The target is dTDP-4-dehydrorhamnose 3,5-epimerase from Alteromonadales.

Target sequence: MSNPIAAEGLHLLQELEAAMRSRGLWSQTPPGAEALSSQAPFACDTLTFEQWLQFIFVPKLTALIEANEPLPGAMKILPMAQQSWRDTPDTQRVERVLARFDALYEEA

Starting nanobody, numbered sequentially along the chain: QVQLQESGGGLVQPGGSLRLSCAASGDIGRLSIMGWYRQSPGKQRELVATIMEIFGIYHVYSVKGRFTISRENAKNAWYLQMNSLKPEDTGVYYCHAETSSGTESWGQGTQVTVSS

Predicted complex (target, then binder):
Amino acid sequence: MSNPIAAEGLHLLQELEAAMRSRGLWSQTPPGAEALSSQAPFACDTLTFEQWLQFIFVPKLTALIEANEPLPGAMKILPMAQQSWRDTPDTQRVERVLARFDALYEEA
Amino acid sequence: QVQLQESGGGLVQPGGSLRLSCAASGDIGRLSIMGWYRQSPGKQRELVATIMEIFGIYHVYSVKGRFTISRENAKNAWYLQMNSLKPEDTGVYYCHAETSSGTESWGQGTQVTVSS
Repeated sequence: MSNPIAAEGLHLLQELEAAMRSRGLWSQTPPGAEALSSQAPFACDTLTFEQWLQFIFVPKLTALIEANEPLPGAMKILPMAQQSWRDTPDTQRVERVLARFDALYEEA
Repeated sequence: QVQLQESGGGLVQPGGSLRLSCAASGDIGRLSIMGWYRQSPGKQRELVATIMEIFGIYHVYSVKGRFTISRENAKNAWYLQMNSLKPEDTGVYYCHAETSSGTESWGQGTQVTVSS
């Protein structure tokens, strides 16, 4: 049985990676293991917004969709991006993808 | 409706500390996002820190190592511990919440003033 919200979510994840790569925001090297570990929560606070997208947001959302787990009922990722990239030029393509995520998972 | 009430703001010297509290009440349901924003005079409201149910804690770069967001599991309350305060931290601090259904709520704000 198809799940159109899950299918669109996977599509948007692919578009997000492509947009971030095109803009040079996608890292070839992950942060250190301590920055990604739940065992070092203060280290998780050192990520830039683009690192948070690549190493926290994308993997967690991908895993939820692939496991057919309940998806988040609310997202406000676009405002985080607008603030984080206020002085970073040419981020509109990435921001448009994030707006689509916020819209996709906003349900009444 | 979810109602949010901030407390704990005030006047403090540079290097000092404050602890802000947000209490949620009303038709709360399940909160998926809990956060703190601030607004300095003449500037746009900006995110300070947030707790997301699925994605965890995020602090903006300018406050990392100085501010810590936390929540109390038994209550619909969350906190912002602010250490090593600087004059540029001056502003009105708002708590923010979203339910899992996407309903967004804001507090009325609490003033934080950091001056010598």

All structures and effects of sequence changes described here are computed predictions, not measurements.

## Mutant 1: Met52 to Phe, Ile57 to Pro

With Met52 to Phe and Ile57 to Pro, both in CDR2, predicted affinity increases. Met52 lies against the target's Trp52 and Met80, and the phenyl ring keeps these partners while adding Met75 and Ile77. Ile57 only grazes target Asp45, whereas proline rests on Phe42 and Cys44. Both add nonpolar contact, so either could be responsible. This mutant becomes the template.

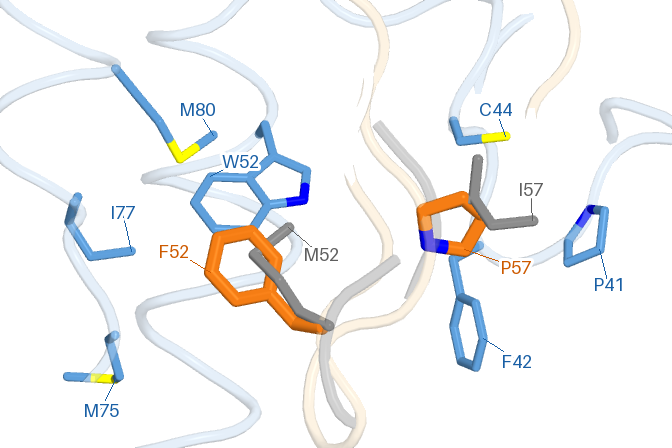
Met52 to Phe and Ile57 to Pro near target Phe42, Cys44, Trp52 and Met80, with old side chains gray, new ones orange and target residues blue. Dashes in these pictures mark polar contacts in a single prediction; only those that persist from model to model count as bonds in the text.

## Mutant 2: Phe55 to Ile, Pro57 to Leu

Changing Phe55 to Ile and Pro57 to Leu in CDR2 leaves predicted affinity about the same. The nanobody adopts a different pose. Phe55 contacts target Trp52, Phe57, Lys60 and Met75, while isoleucine meets Phe57, Leu61, Leu71 and Met75 and forms a backbone hydrogen bond with Ala74. Leu57 leaves the proline's site for target Trp52, Ile56 and Lys60, perhaps covering for the missing ring. The template stays.

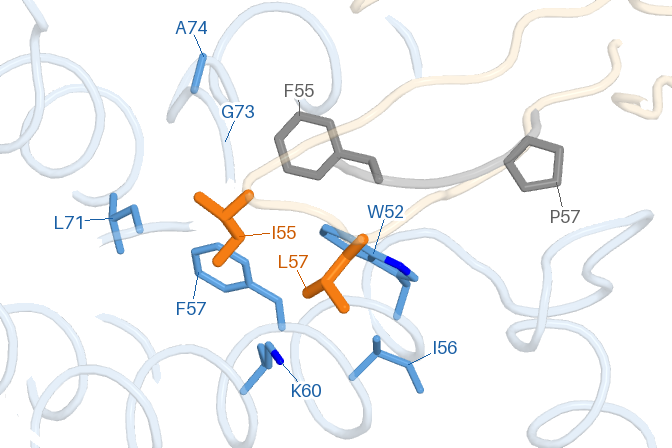
Phe55 to Ile and Pro57 to Leu near target Trp52, Phe57 and Lys60, with the old binder laid onto the new pose.

## Mutant 3: Gly56 to Ser, Glu98 to Leu

Gly56 to Ser in CDR2 plus Glu98 to Leu in CDR3 gives a poorer predicted binder. Glycine hardly touches the target, while serine contacts its Ile56 and makes a backbone hydrogen bond to its Trp52. Leucine lies along target Ala74, Met75 and Lys76 but cannot keep the glutamate's salt bridge to Lys76. The binder's Phe52 and Phe55 both lose Met75, so disturbed CDR2 packing may be the cost. Neither change is kept.

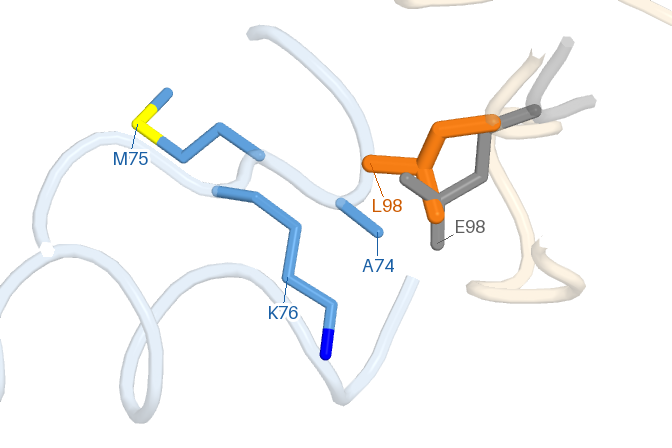
Glu98 to Leu beside target Ala74, Met75 and Lys76.

## Mutant 4: Ile54 to Tyr, Tyr58 to Arg

The predicted effect of Ile54 to Tyr with Tyr58 to Arg, both in CDR2, is strongly negative. Tyr54 keeps the isoleucine's contact with target Pro72 but loses Lys60. Tyr58 sits on target Phe49, Trp52 and Met80 and hydrogen-bonds to Ser84. Arginine reaches the same nonpolar patch but bonds to the backbone of Cys44 and Leu47 instead. A charged, flexible chain probably suits this patch less than a ring, though either change may contribute. Both are dropped.

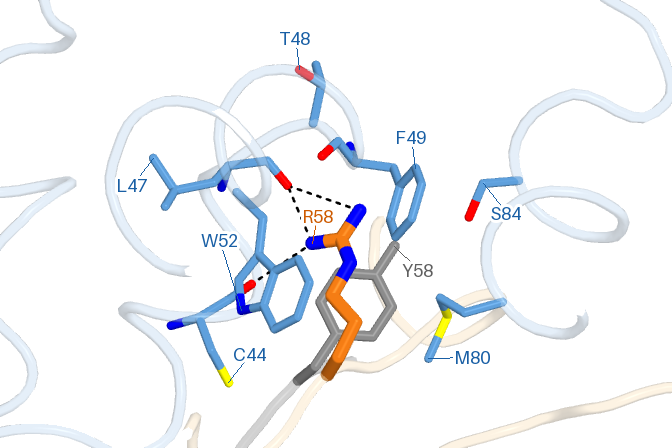
Tyr58 to Arg among target Cys44, Leu47, Phe49, Trp52, Met80 and Ser84.

## Mutant 5: Phe52 to Tyr, Gly56 to Leu

Predicted affinity falls sharply when CDR2 takes Phe52 to Tyr and Gly56 to Leu. No reliable pose emerges, so there are no new contacts to read. Tyrosine could push a hydroxyl into the greasy site formed by target Trp52, Met75, Ile77 and Met80, or leucine could strain a loop that relies on glycine. The template is unchanged.

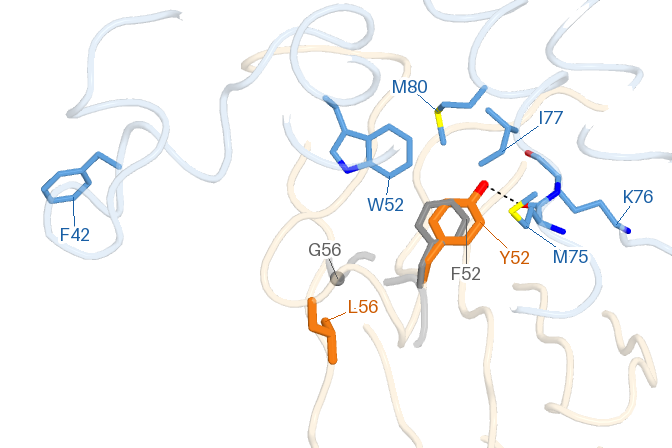
Phe52 to Tyr and Gly56 to Leu, with target Phe42, Trp52, Met75, Ile77 and Met80.

## Mutant 6: Ser100 to Gly

Ser100 to Gly in CDR3 has a neutral predicted effect. Serine only brushes target Gly73 and Ala74, and glycine makes a backbone-to-backbone hydrogen bond with Ala74. The serine side chain seems to offer little, and the template retains it.

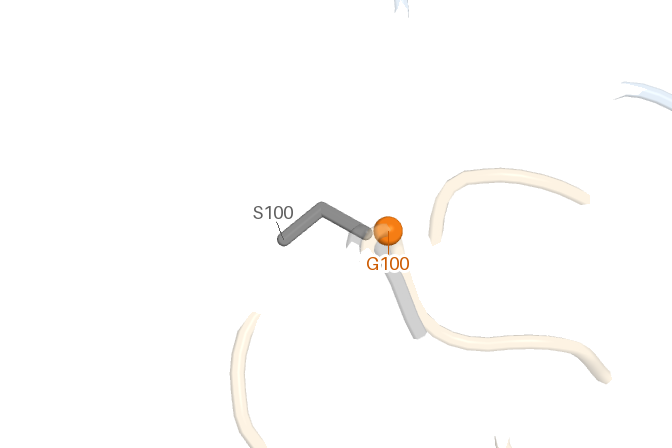
Ser100 to Gly, with no target residue near enough to be drawn.

## Mutant 7: Tyr58 to Met

Tyr58 to Met alone makes a much poorer predicted binder. Methionine still touches target Phe49, Trp52 and Met80, but the ring and its hydrogen bond to Ser84 are gone. Hydrophobicity is evidently not enough at this CDR2 position, and a flat, rigid ring probably fits the target's aromatic residues better. Tyr58 stays.

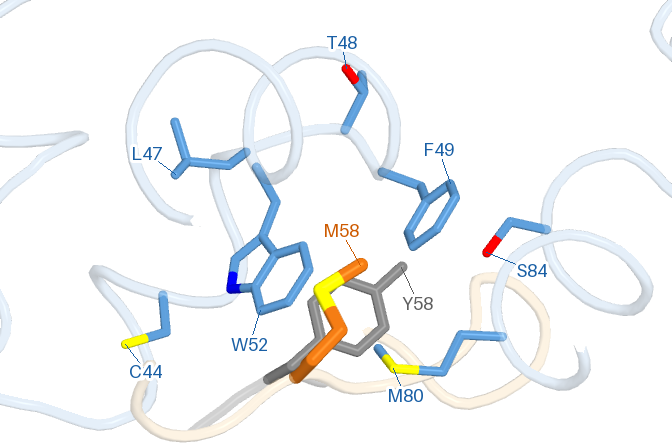
Tyr58 to Met beside target Phe49, Trp52, Met80 and Ser84.

## Mutant 8: Glu98 to Val, Thr103 to Arg

For Glu98 to Val with Thr103 to Arg, both in CDR3, the predicted effect is positive. Valine still leans on target Lys76 but gives up the salt bridge and the contact with Ala74. Neither residue at 103 touches the target consistently. The contacts do not explain the gain, though it shows that the salt bridge from 98 is dispensable. Both changes enter the template.

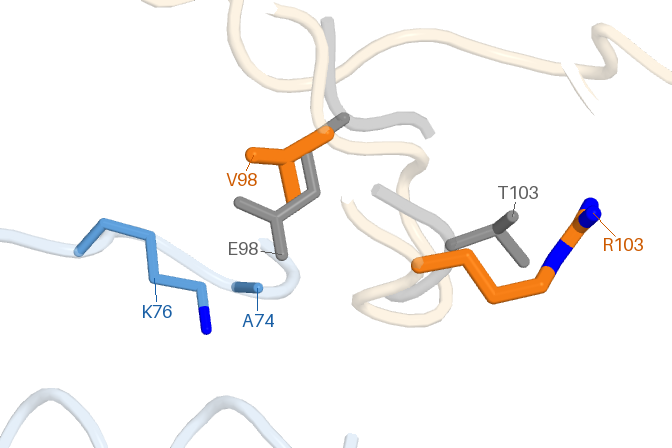
Glu98 to Val and Thr103 to Arg, with target Ala74 and Lys76.

## Mutant 9: Ile54 to Val, Phe55 to Val

Shrinking CDR2 with Ile54 to Val and Phe55 to Val decreases predicted affinity. Val54 keeps target Leu64 and Pro72 as partners. Val55 still reaches target Trp52, Phe57 and Lys60 but falls short of Met75. The smaller side chains probably fill this surface less completely, and neither is carried forward.

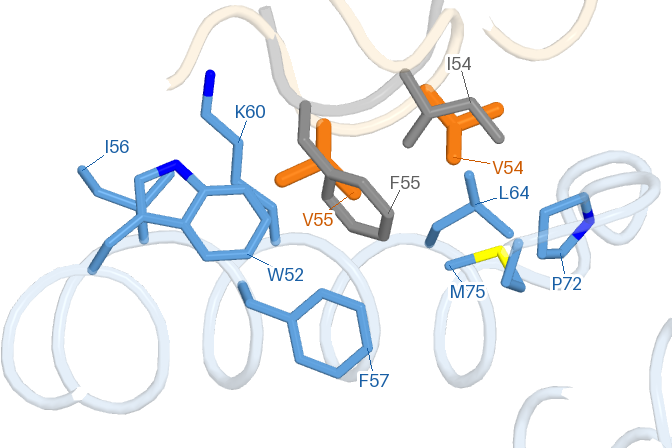
Ile54 to Val and Phe55 to Val against target Trp52, Phe57, Lys60, Leu64, Pro72 and Met75.

## Mutant 10: Thr50 to Pro, Gly56 to Ala

Thr50 to Pro and Gly56 to Ala, in CDR2, yield a far poorer predicted binder. Proline presses on target Met80, which threonine only skims, and position 56 has no consistent contact before or after. The pose shifts, pulling the binder's Tyr58 off target Phe49 and Trp52, and its Ile33 off Met75. Both changes restrict the backbone, so either may distort the loop. The template stands.

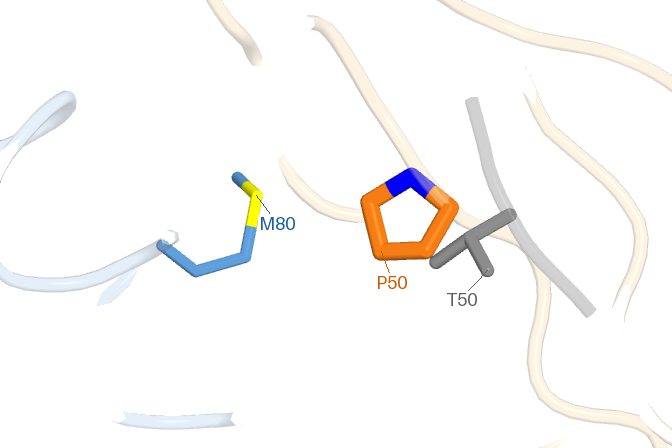
Thr50 to Pro next to target Met80.

## Mutant 11: Ser100 to Arg

Ser100 to Arg in CDR3 produces a better predicted binder. Where serine scarcely reaches the target, arginine lies on Gly73, hydrogen-bonds to the backbone of Leu71 and pairs its own backbone with Ala74. Its long, hydrogen-donating side chain appears well suited to this loop's exposed backbone. Salt bridges also form from binder Glu46 to target Arg86 and from binder Glu104 to target Lys76. This is the new template.

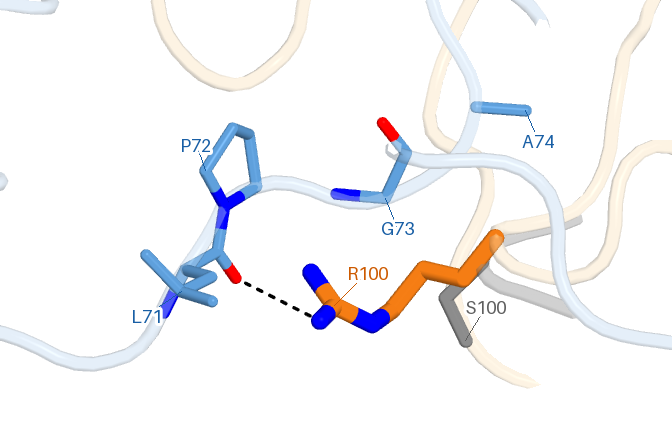
Ser100 to Arg along target Leu71, Pro72, Gly73 and Ala74.

## Mutant 12: Phe55 to Pro

With Phe55 to Pro, predicted affinity drops steeply. The model finds no convincing pose. Proline removes the ring that spans target Trp52, Phe57, Lys60 and Met75 and also constrains the CDR2 backbone, and both effects plausibly matter. Phe55 is retained.

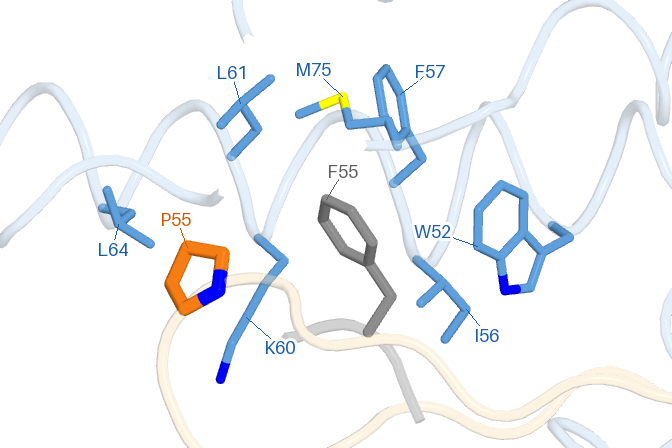
Phe55 to Pro near target Trp52, Phe57, Lys60 and Met75, with the mutant laid onto the earlier pose.

## Mutant 13: Ile54 to Phe, Ser101 to Arg

Ile54 to Phe in CDR2 with Ser101 to Arg in CDR3 makes little difference to predicted affinity. Phe54 keeps target Leu64 and Pro72 and trades Lys60 for Leu71, which looks like an even exchange. Arg101, like serine, is only on the fringe of target Ala74 and Glu106. The template stays as it is.

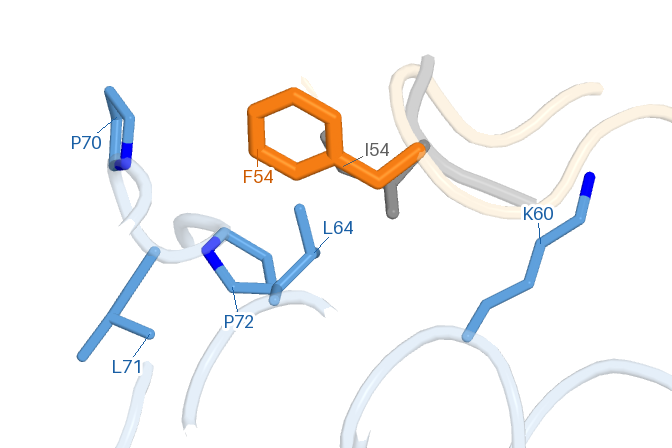
Ile54 to Phe among target Lys60, Leu64, Leu71 and Pro72.

## Mutant 14: Phe52 to Met

Reverting Phe52 to Met has a negative predicted effect. Methionine holds on to target Trp52 and Met80 but misses Ile77, and the binder's framework Leu47 also loses Met80. This single change supports a real role for the ring in the first mutant, probably through fuller packing. Phe52 remains.

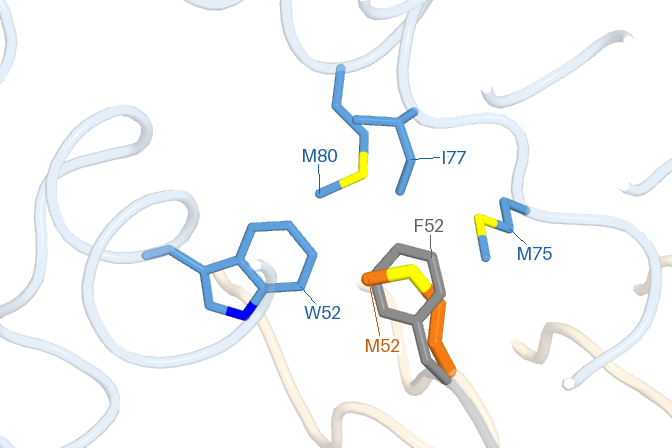
Phe52 to Met beside target Trp52, Met75, Ile77 and Met80.

## Mutant 15: Phe55 to Gly, Tyr58 to Leu

Combining Phe55 to Gly and Tyr58 to Leu greatly decreases predicted affinity. Glycine offers only a backbone hydrogen bond to target Trp52 in place of the ring's broad contact. Leucine touches target Phe49, Trp52 and Met80 as tyrosine does, but so did methionine, which fared poorly. Losing either CDR2 ring could explain the result, and both changes are discarded.

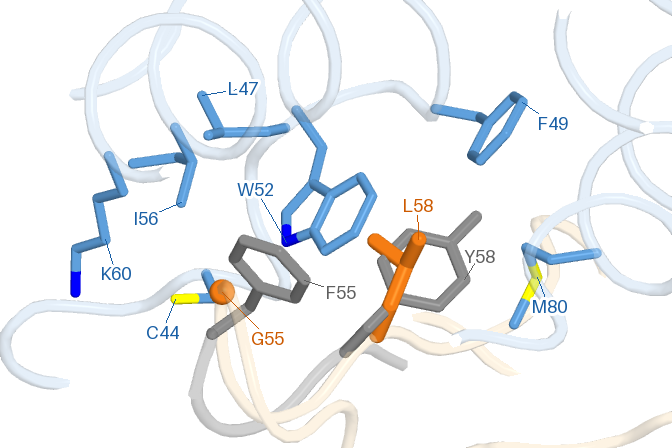
Phe55 to Gly and Tyr58 to Leu, with target Phe49, Trp52, Lys60 and Met80.

## Mutant 16: Arg100 to Gly

After Arg100 to Gly, the nanobody is a poorer predicted binder. The backbone hydrogen bond with target Ala74 survives, but the contacts with Leu71 and Gly73 vanish. Since glycine and serine performed alike earlier, the benefit probably comes from the arginine side chain, which the template keeps.

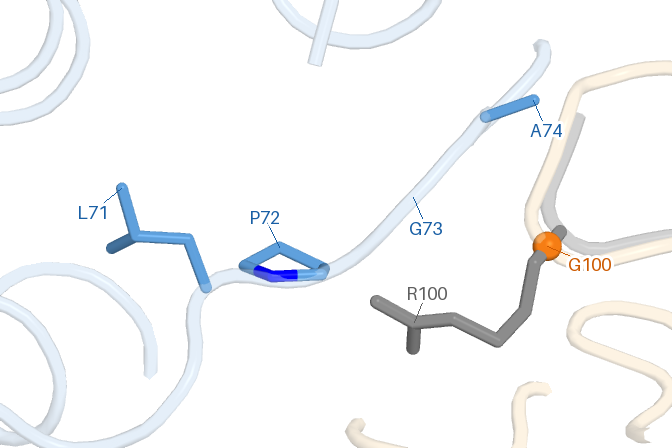
Arg100 to Gly along the target loop from Leu71 to Ala74.

## Mutant 17: Ile33 to Glu, Phe52 to Met

Ile33 to Glu in CDR1 with Phe52 to Met in CDR2 lowers predicted affinity. Isoleucine rests on target Met75 and Lys76, while glutamate hardly touches them and forms no salt bridge with the lysine. Met52 again misses target Ile77. That reversion is unfavorable alone, so the glutamate's share is unclear. Neither change is kept.

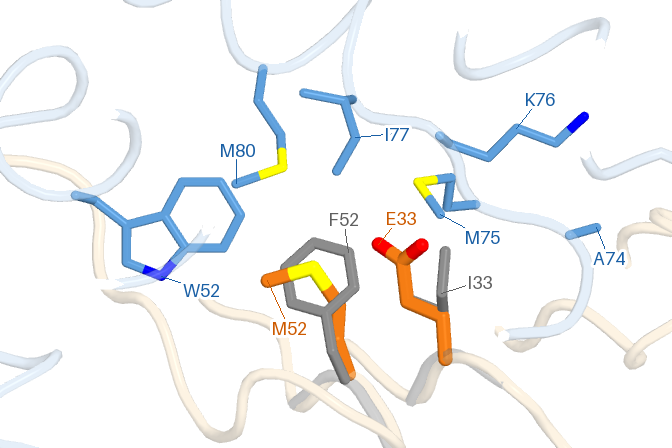
Ile33 to Glu and Phe52 to Met near target Trp52, Met75, Lys76, Ile77 and Met80.

## The final design

The best design is mutant 11, which carries Phe52, Pro57, Val98, Arg100 and Arg103. It is a far better predicted binder than the starting nanobody, and its interface is modelled with confidence.

Final sequence: QVQLQESGGGLVQPGGSLRLSCAASGDIGRLSIMGWYRQSPGKQRELVATIFEIFGPYHVYSVKGRFTISRENAKNAWYLQMNSLKPEDTGVYYCHAVTRSGRESWGQGTQVTVSS

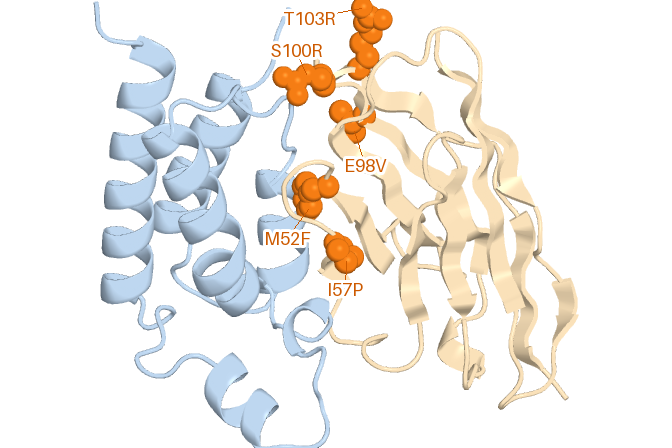
The whole final complex, with the target pale blue, the binder pale orange and side chains that differ from the start as orange spheres.

The predictions favor aromatic CDR2 side chains on the target's hydrophobic helical surface: Phe52 against Trp52, Ile77 and Met80, Phe55 across Trp52, Phe57, Lys60 and Met75, and Tyr58 on Phe49, Trp52 and Met80. Binder position 54 appears to accept isoleucine or phenylalanine near target Leu64 and Pro72.

Along the neighboring target loop, they favor arginine at binder position 100, reaching the backbone of Leu71. Target Lys76 is met by the binder's nonpolar Ile33 and Val98, with Glu104 supplying a salt bridge. Pro57, Val98 and Arg103 arrived in paired changes, so their individual value is unknown.

The predictions argue against nonaromatic residues at binder position 58, methionine at 52, and small residues or proline at 55, where isoleucine held level only alongside Leu57 in a different pose. Gly56 is also best left in place, since every mutant that replaced it fared worse, although each carried a second change.